A nanobody against a Natranaeroarchaeum transcriptional regulator

A phenylalanine on a helix, with a leucine and an aspartate nearby, marked the site on this target, a helix-turn-helix transcriptional regulator from Natranaeroarchaeum (possibly one domain of the protein). All structures and outcomes here were predicted in silico from a model's assessment of the interface, not measured.

Target sequence: MSQVGHHAPLPEGITSPRAKLVYLHIAVSGGASVQELEQTLRMSKLALFGVLDSLESAGFISQVDHRYTCKT

Starting nanobody: QVQLQESGGGLVQPGGSLRLSCAASGSLSSISRVGWYRQDPGKGRELVALIFKDGETDYAGSVKGRFTISRDNAKNTVYLEMSSLKPEDTAVYYCNAVQTRRGEPSRRFWGQGTQVTVSS

Co-folded model of the target and the binder:
């Protein structure tokens, strides 16, 4: 029986602190725009897109229109 | 569907300049952003410059003031002008384009890379 009410904390393979922070925010909020992530996490666009691009390339998130969501 | 080809790399002395080109096959009209990454052997890729569809740009602190990204829509090409080059800038440089279309997952495309070597 799977654990109910617990999150798996992070997928294996997300190693940098910034990548963990960005991923968790997207997961907890059920999706986020770049603007929301910039404002909430106070990251520059370049730093944020570097992280988002890495997470997306590794298959942990995807983007449709203006929102990033976690891939299951 | 989008293919990218980098060119303009080479060997240059410290303090020198190079201009990299990223020529795209097909229109850049659906491309929301283009980035230049660089990579040392055995390391991950570092994003150093971005240009957005609206022309806004951003740079890594390590290259700000020395590198300039620009776009020529008539030539379907994005440039990275690099000046005041340092040995630390030695890397393979890749361009990357992110394609967005309404209601579809975004897609990204990579070039094959061009070597930049800064050595006396």
């Amino acid at each position: 029986m799977s654990q109910v009410g617990h999150h798996a904390p992070l997928p294996e393979g997300i190693t940098s602190p910034r990548a963990k922070l960005v991923y968790l925010h997207i997961a907890v909020s059920g999706g986020a725009s770049v603007q929301e992530l910039e404002q909430t996490l106070r990251m520059s666009k370049l730093a944020l897109f570097g992280v988002l691009d890495s997470l997306e390339s590794a298959g942990f998130i995807s983007q449709v229109d203006h929102r990033y969501t976690c891939k299951t | 569907q989008v293919q990218l080809q980098e060119s303009g790399g080479g060997l240059v002395q410290p303090g020198g300049s190079l201009r990299l080109s990223c020529a795209a096959s097909g229109s850049l009209s659906s491309i929301s952003r283009v980035g230049w990454y660089r990579q040392d052997p055995g390391k991950g890729r570092e994003l150093v410059a971005l240009i957005f569809k609206d022309g806004e740009t951003d740079y890594a602190g390590s290259v700000k003031g020395r590198f300039t990204i620009s776009r020529d829509n008539a030539k379907n090409t994005v440039y990275l002008e690099m000046s005041s080059l340092k040995p630390e800038d030695t890397a393979v440089y890749y361009c990357n384009a992110v394609q967005t279309r309404r209601g579809e997952p975004s897609r990204r495309f990579w070039g094959q890379g061009t070597q930049v070597t800064v050595s006396s």

Numbering runs sequentially along each chain, not by an antibody scheme. At the start, binder L47 (framework), L50 and F52 (CDR2) and R33 (CDR1) surrounded target F49. Binder R33, Y37 and R108 met target D53, while CDR3 ran along target Q63, V64 and D65. Each candidate was built on and compared with the baseline, the best design up to that point. All mutations were in the binder.

Candidate 1. R33->I in CDR1 with S106->Y in CDR3 was predicted to impair binding severely. The model could not place the nanobody reliably. R33 had touched target F49, D53 and Y68, and S106 had hydrogen-bonded to target E56 and Q63. Lost charge or added bulk could have been responsible, and both mutations were dropped.

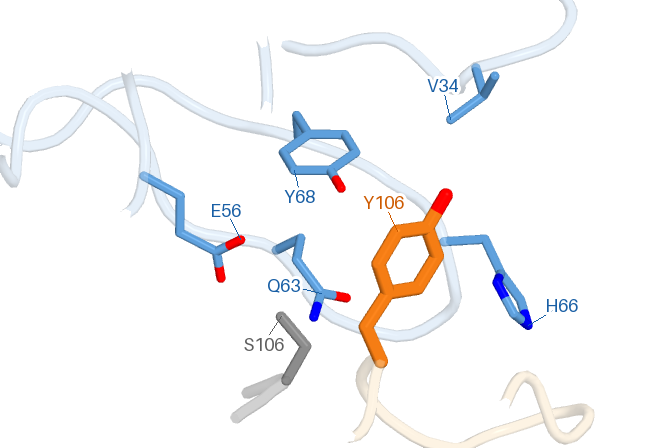
S106->Y near target E56, Q63 and Y68, with the old side chain gray, the new one orange and target residues blue. The close-ups each come from a single predicted structure, whose polar contacts are dashed; a bond that most other predictions lack is treated as absent in the text.

Candidate 2. With D58->E in CDR2, predicted affinity increased. The aspartate had rested against target L46 and hydrogen-bonded to its backbone. The longer glutamate lacked that bond but lay against both target K45 and L46, although binder E56 lost its salt bridge to K45. The extra reach may have helped in this setting. This became the baseline.

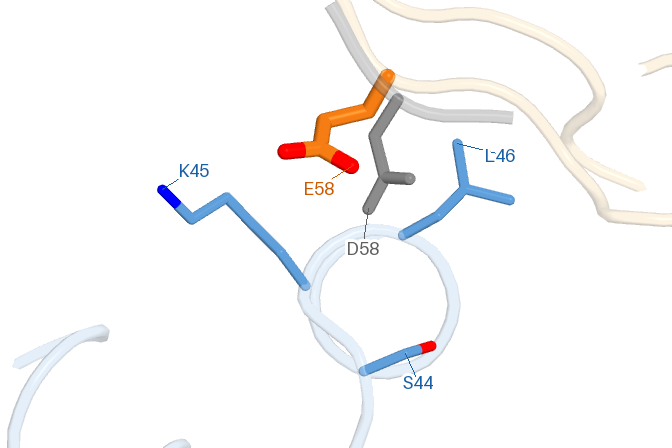
D58->E beside target S44, K45 and L46.

Candidate 3. P105->E and R108->K, both in CDR3, left predicted affinity about the same. The glutamate touched target S62 as well as V64. The lysine kept the arginine's salt bridges to target D53 and E56, though not its hydrogen bond to target S57. Neither mutation was kept.

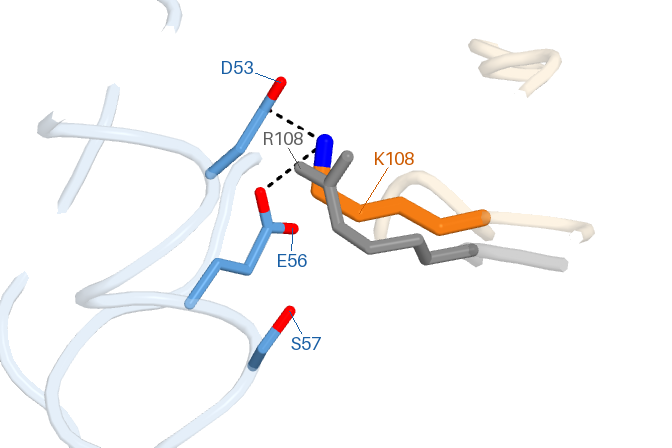
R108->K with target D53, E56 and S57.

Candidate 4. F52->W with R108->L was expected to bind about as well as the baseline, which stayed. Tryptophan held contact with target F49 but not K45. Leucine lay against target D53 and E56 without salt bridges, and binder W110 gained a hydrogen bond to target S57. A positive charge at 108 therefore seemed dispensable.

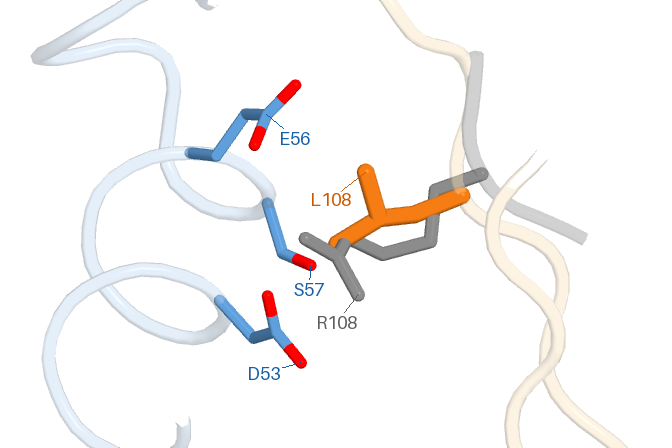
R108->L with target D53, E56 and S57.

Candidate 5. F52->T with R108->E was expected to be a much weaker binder and was discarded. Threonine lost the contacts with target K45 and F49, while glutamate put a negative charge beside target D53 and E56. Repulsion was a plausible cause, though the smaller residue at 52 may have contributed.

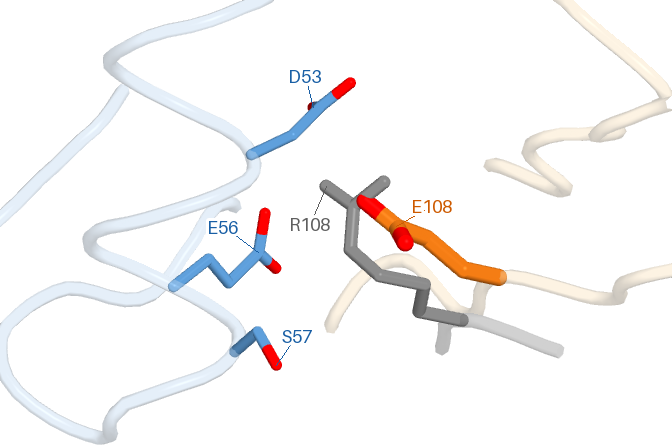
R108->E with target D53, E56 and S57.

Candidate 6. Predicted affinity decreased sharply with L50->I and S106->R, and no dependable pose emerged. L50 had covered target L46 and F49, and S106 had sat close against target Q63. Branching nearer the backbone at 50, or a long side chain at 106, may have spoiled the fit. The baseline stayed.

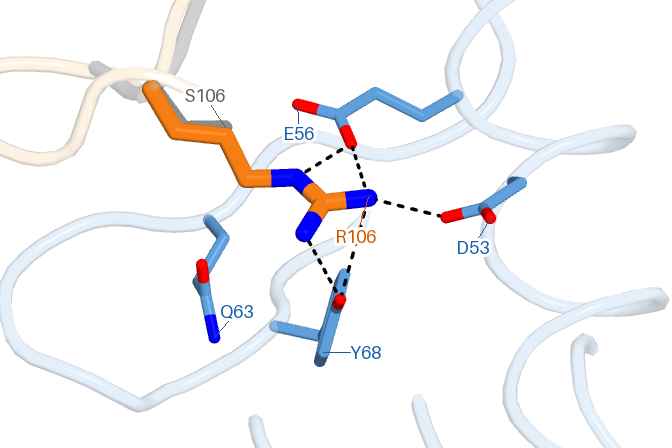
S106->R near target D53, E56, Q63 and Y68.

Candidate 7. R33->K alone was predicted to impair binding and was rejected. Lysine preserved the salt bridge to target D53 but lost the contact with target F49 and the hydrogen bond to target Y68. Charge was apparently not enough: arginine's flat guanidinium group can also lie against an aromatic ring.

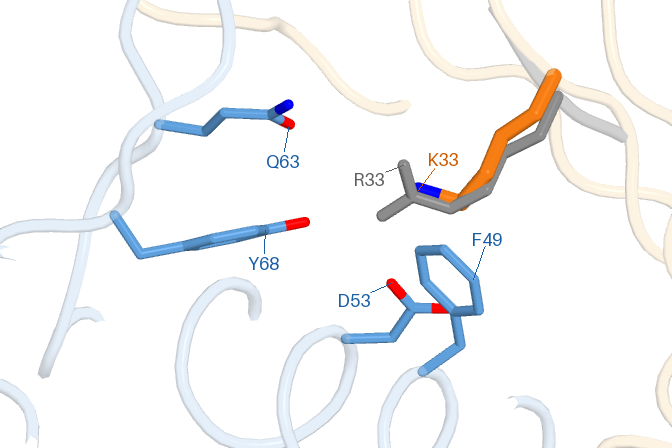
R33->K with target F49, D53 and Y68.

Candidate 8. E104->M in CDR3 made no appreciable difference to predicted affinity and was not kept. Either side chain only grazed target Q63, V64 and D65, so a hydrophobic residue had little to bury. Binder P105 lost its contact with target V64 at no evident cost.

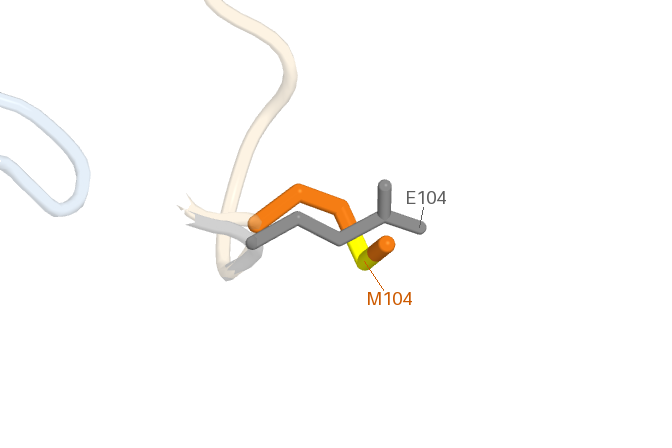
E104->M, with no target residue close enough to draw.

Candidate 9. G103->T with R108->H, both in CDR3, was predicted to improve binding. Histidine stayed against target D53 and hydrogen-bonded to target E56, giving up the salt bridges. Position 103 lost its backbone hydrogen bond to target D65, but binder R101 now paired with that residue, backbone to backbone. Binder S106 gained a bond to the target Q63 backbone while losing one to target E56, and binder R33 lost its bond to target Y68. Better backbone pairing along CDR3 may have explained the gain, though neither mutation was tested alone. Both entered the baseline.

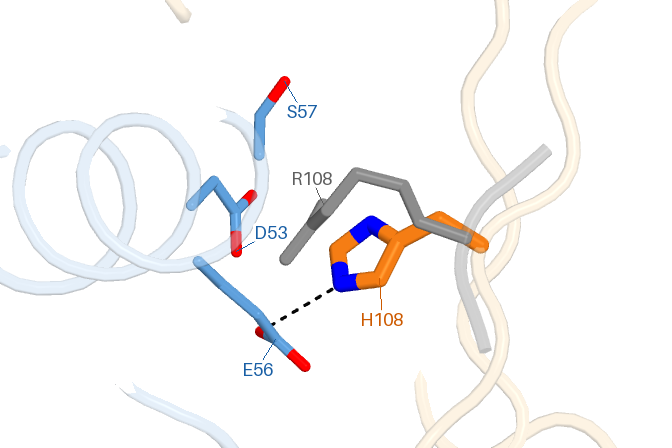
R108->H with target D53, E56 and S57.

Candidate 10. Y59->S in CDR2 was predicted to be roughly neutral for binding. Tyrosine and serine alike only brushed target L46, suggesting that the ring added little. The baseline kept Y59.

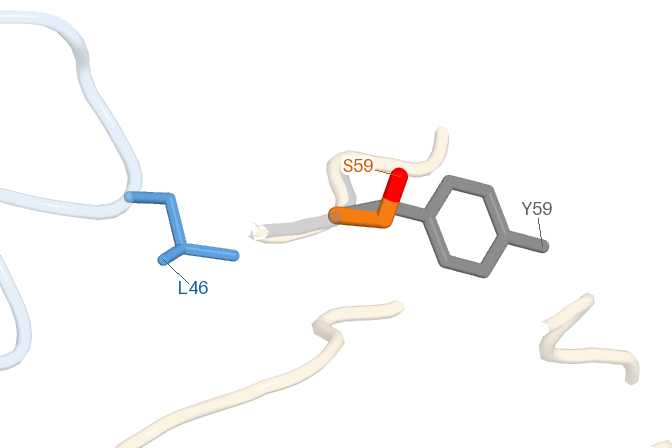
Y59->S near target L46.

Candidate 11. Predicted affinity held steady with L28->I and V34->T in CDR1. Neither position made lasting contact with the target before or after, and neither mutation was retained.

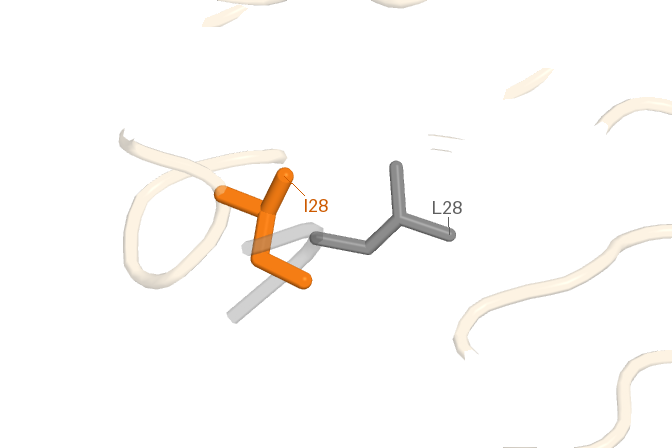
L28->I, with no target residue within drawing range.

Candidate 12. S32->D in CDR1 with E104->T in CDR3 gave similar predicted affinity and was set aside. The aspartate just reached target H66, and position 104 remained at the fringe of target Q63 and V64. A new hydrogen bond from binder T100 to target Q63 brought no evident benefit.

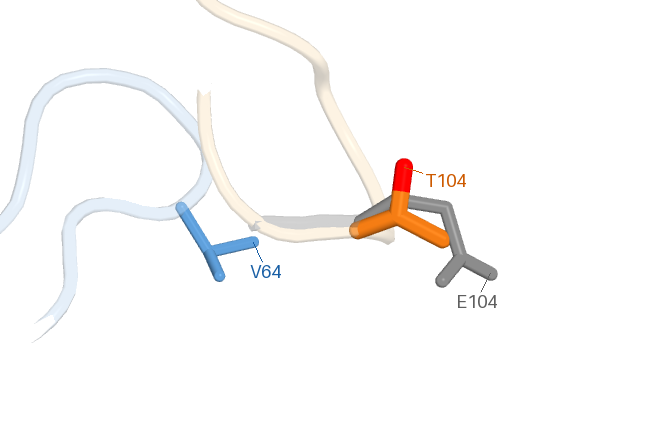
E104->T near target V64.

Candidate 13. F52->L with T100->V was expected to be a stronger binder. Leucine made only glancing contact with target K45 and F49, where phenylalanine had fitted closely. In CDR3, threonine had touched target D65, whereas valine, similar in shape but nonpolar, lay against target Q63, D65 and H66. Binder L50 regained contact with target L46, and binder E58 hydrogen-bonded to the target K45 backbone despite nearing the like charge of target E38. The broader valine contact or the resettled CDR2 could have helped. Both mutations joined the baseline.

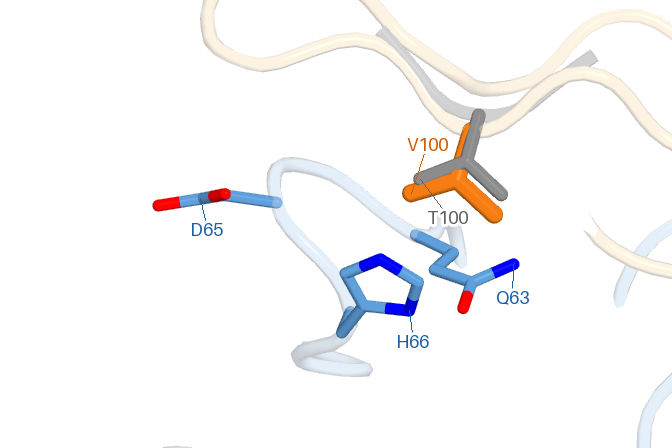
T100->V with target Q63, D65 and H66.

Candidate 14. R33->F with L50->W caused a large decrease in predicted affinity, and the model found no convincing pose. Phenylalanine could not replace the salt bridge to target D53, and tryptophan may have been too large for the space over target L46 and F49. Both were dropped.

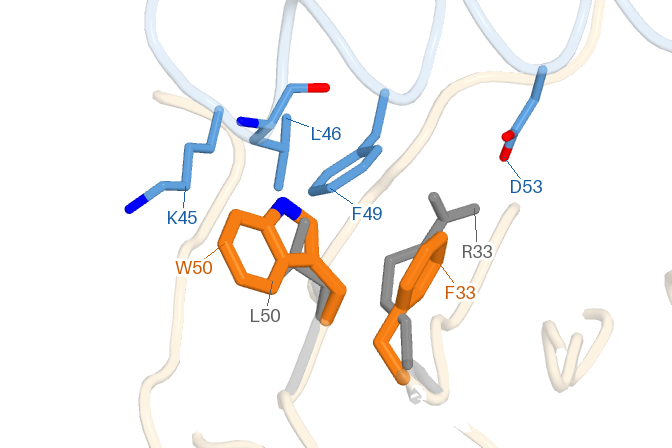
R33->F and L50->W, laid onto the baseline's pose, with target K45, L46, F49 and D53.

Candidate 15. E58->Q with R102->H was predicted neither to improve nor to impair binding. Glutamine kept the backbone hydrogen bonds and contacts at target K45 and L46, without the like charge near target E38. In CDR3, histidine gained a hydrogen bond to target D65. The contacts did not explain the lack of improvement, and the baseline stood.

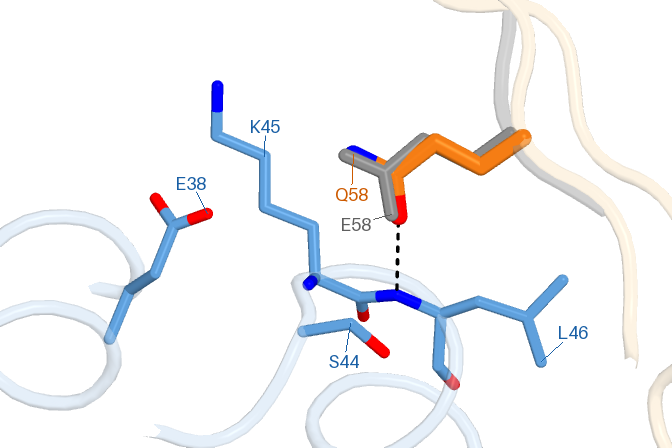
E58->Q with target E38, S44, K45 and L46.

Candidate 16. Y59->D with S106->A left predicted affinity essentially unchanged and was not adopted. Position 59 stayed peripheral. Alanine lost the serine's side-chain hydrogen bonds but still paired its backbone with that of target Q63, so small size seemed more important than the hydroxyl.

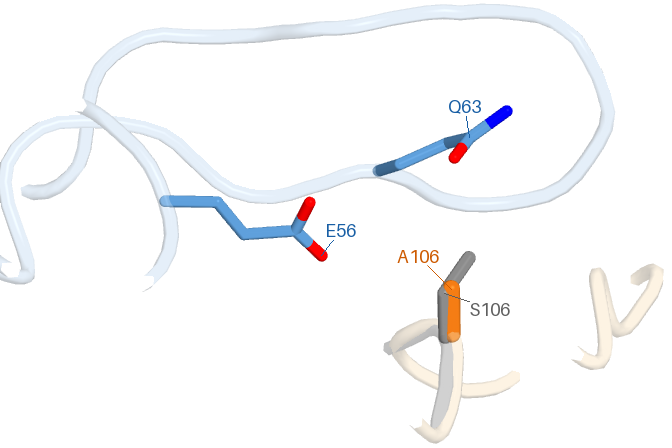
S106->A with target E56 and Q63.

Candidate 17. E56->W with Y59->L, both in CDR2, was expected to bind much like the baseline. Tryptophan traded a salt bridge with target K45 for contact along that lysine, while binder E58 moved from K45 toward target S44. Leucine only skimmed target L46. This edge appeared tolerant, and neither mutation was kept.

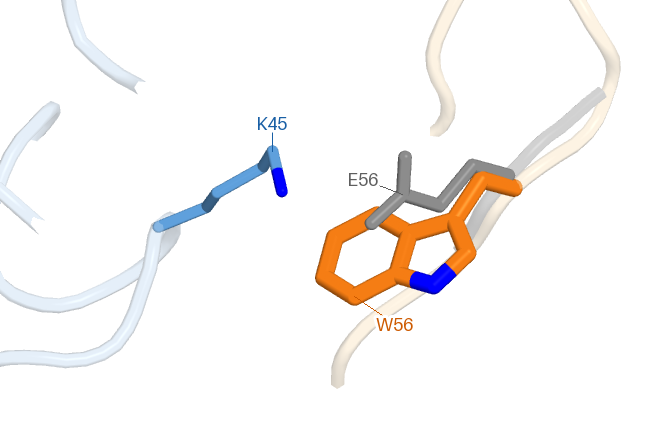
Binder E56->W beside target K45.

Candidate 18. L50->E with S106->L was predicted to impair binding greatly, leaving no trustworthy pose. Glutamate put a charge where leucine had covered the hydrophobic target L46 and F49, and the new leucine added bulk where serine had met target Q63. Either could have been the cause, and both were discarded.

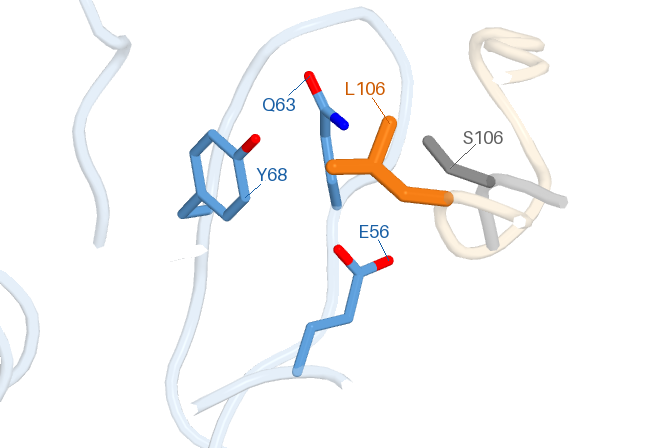
S106->L, laid onto the baseline's pose, with target E56, Q63 and Y68.

Candidate 19. With E58->D and R102->E, predicted affinity changed little, and the baseline remained. Aspartate kept its contacts with target L46 but lost target K45, which binder L52 and E56 now lay against. Position 102 stayed marginal. The earlier advantage of E58 may thus have depended on its neighbors.

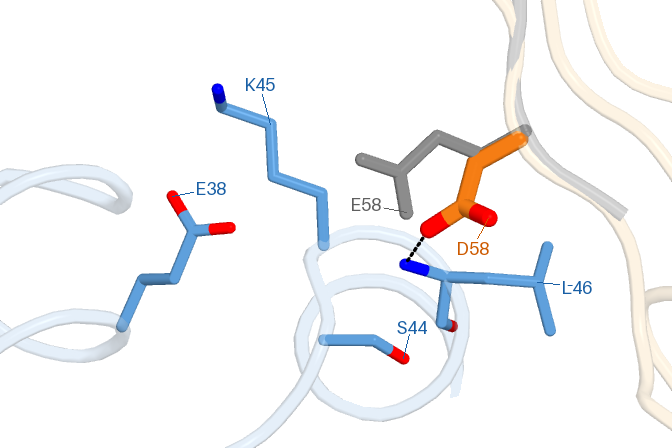
E58->D with target E38, S44, K45 and L46.

Candidate 13 was the best overall, carrying F52->L, D58->E, T100->V, G103->T and R108->H. It had a confidently modelled interface and was expected to be a much stronger binder than the starting nanobody.

Final nanobody: QVQLQESGGGLVQPGGSLRLSCAASGSLSSISRVGWYRQDPGKGRELVALILKDGETEYAGSVKGRFTISRDNAKNTVYLEMSSLKPEDTAVYYCNAVQVRRTEPSRHFWGQGTQVTVSS

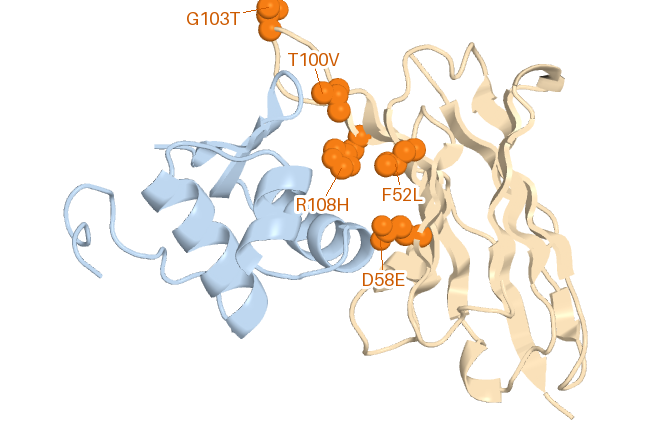
The whole final complex, with the target pale blue, the binder pale orange and side chains that differ from the start as orange spheres.

The predictions favored covering target L46 and F49 with binder L47 and L50, and meeting target D53 with R33 and the hydrogen bond from Y37. Arginine at 33 had the most direct support, since even lysine lowered predicted affinity. Along target Q63 to H66, they favored backbone pairing through binder 101 and 106, a small residue at 106, and valine at 100 as introduced with L52. Binder 108 accepted positive or neutral side chains, with histidine in the best design. Binder 58 suited an acid or amide able to reach the target backbone around L46, while 56, 59, 102 and 104 were permissive.

The predictions argued against replacing R33 or L50, enlarging 106, or placing an acid at 108 beside target D53 and E56. Apart from R33->K, those warnings came from paired mutations, so each position's share remained uncertain.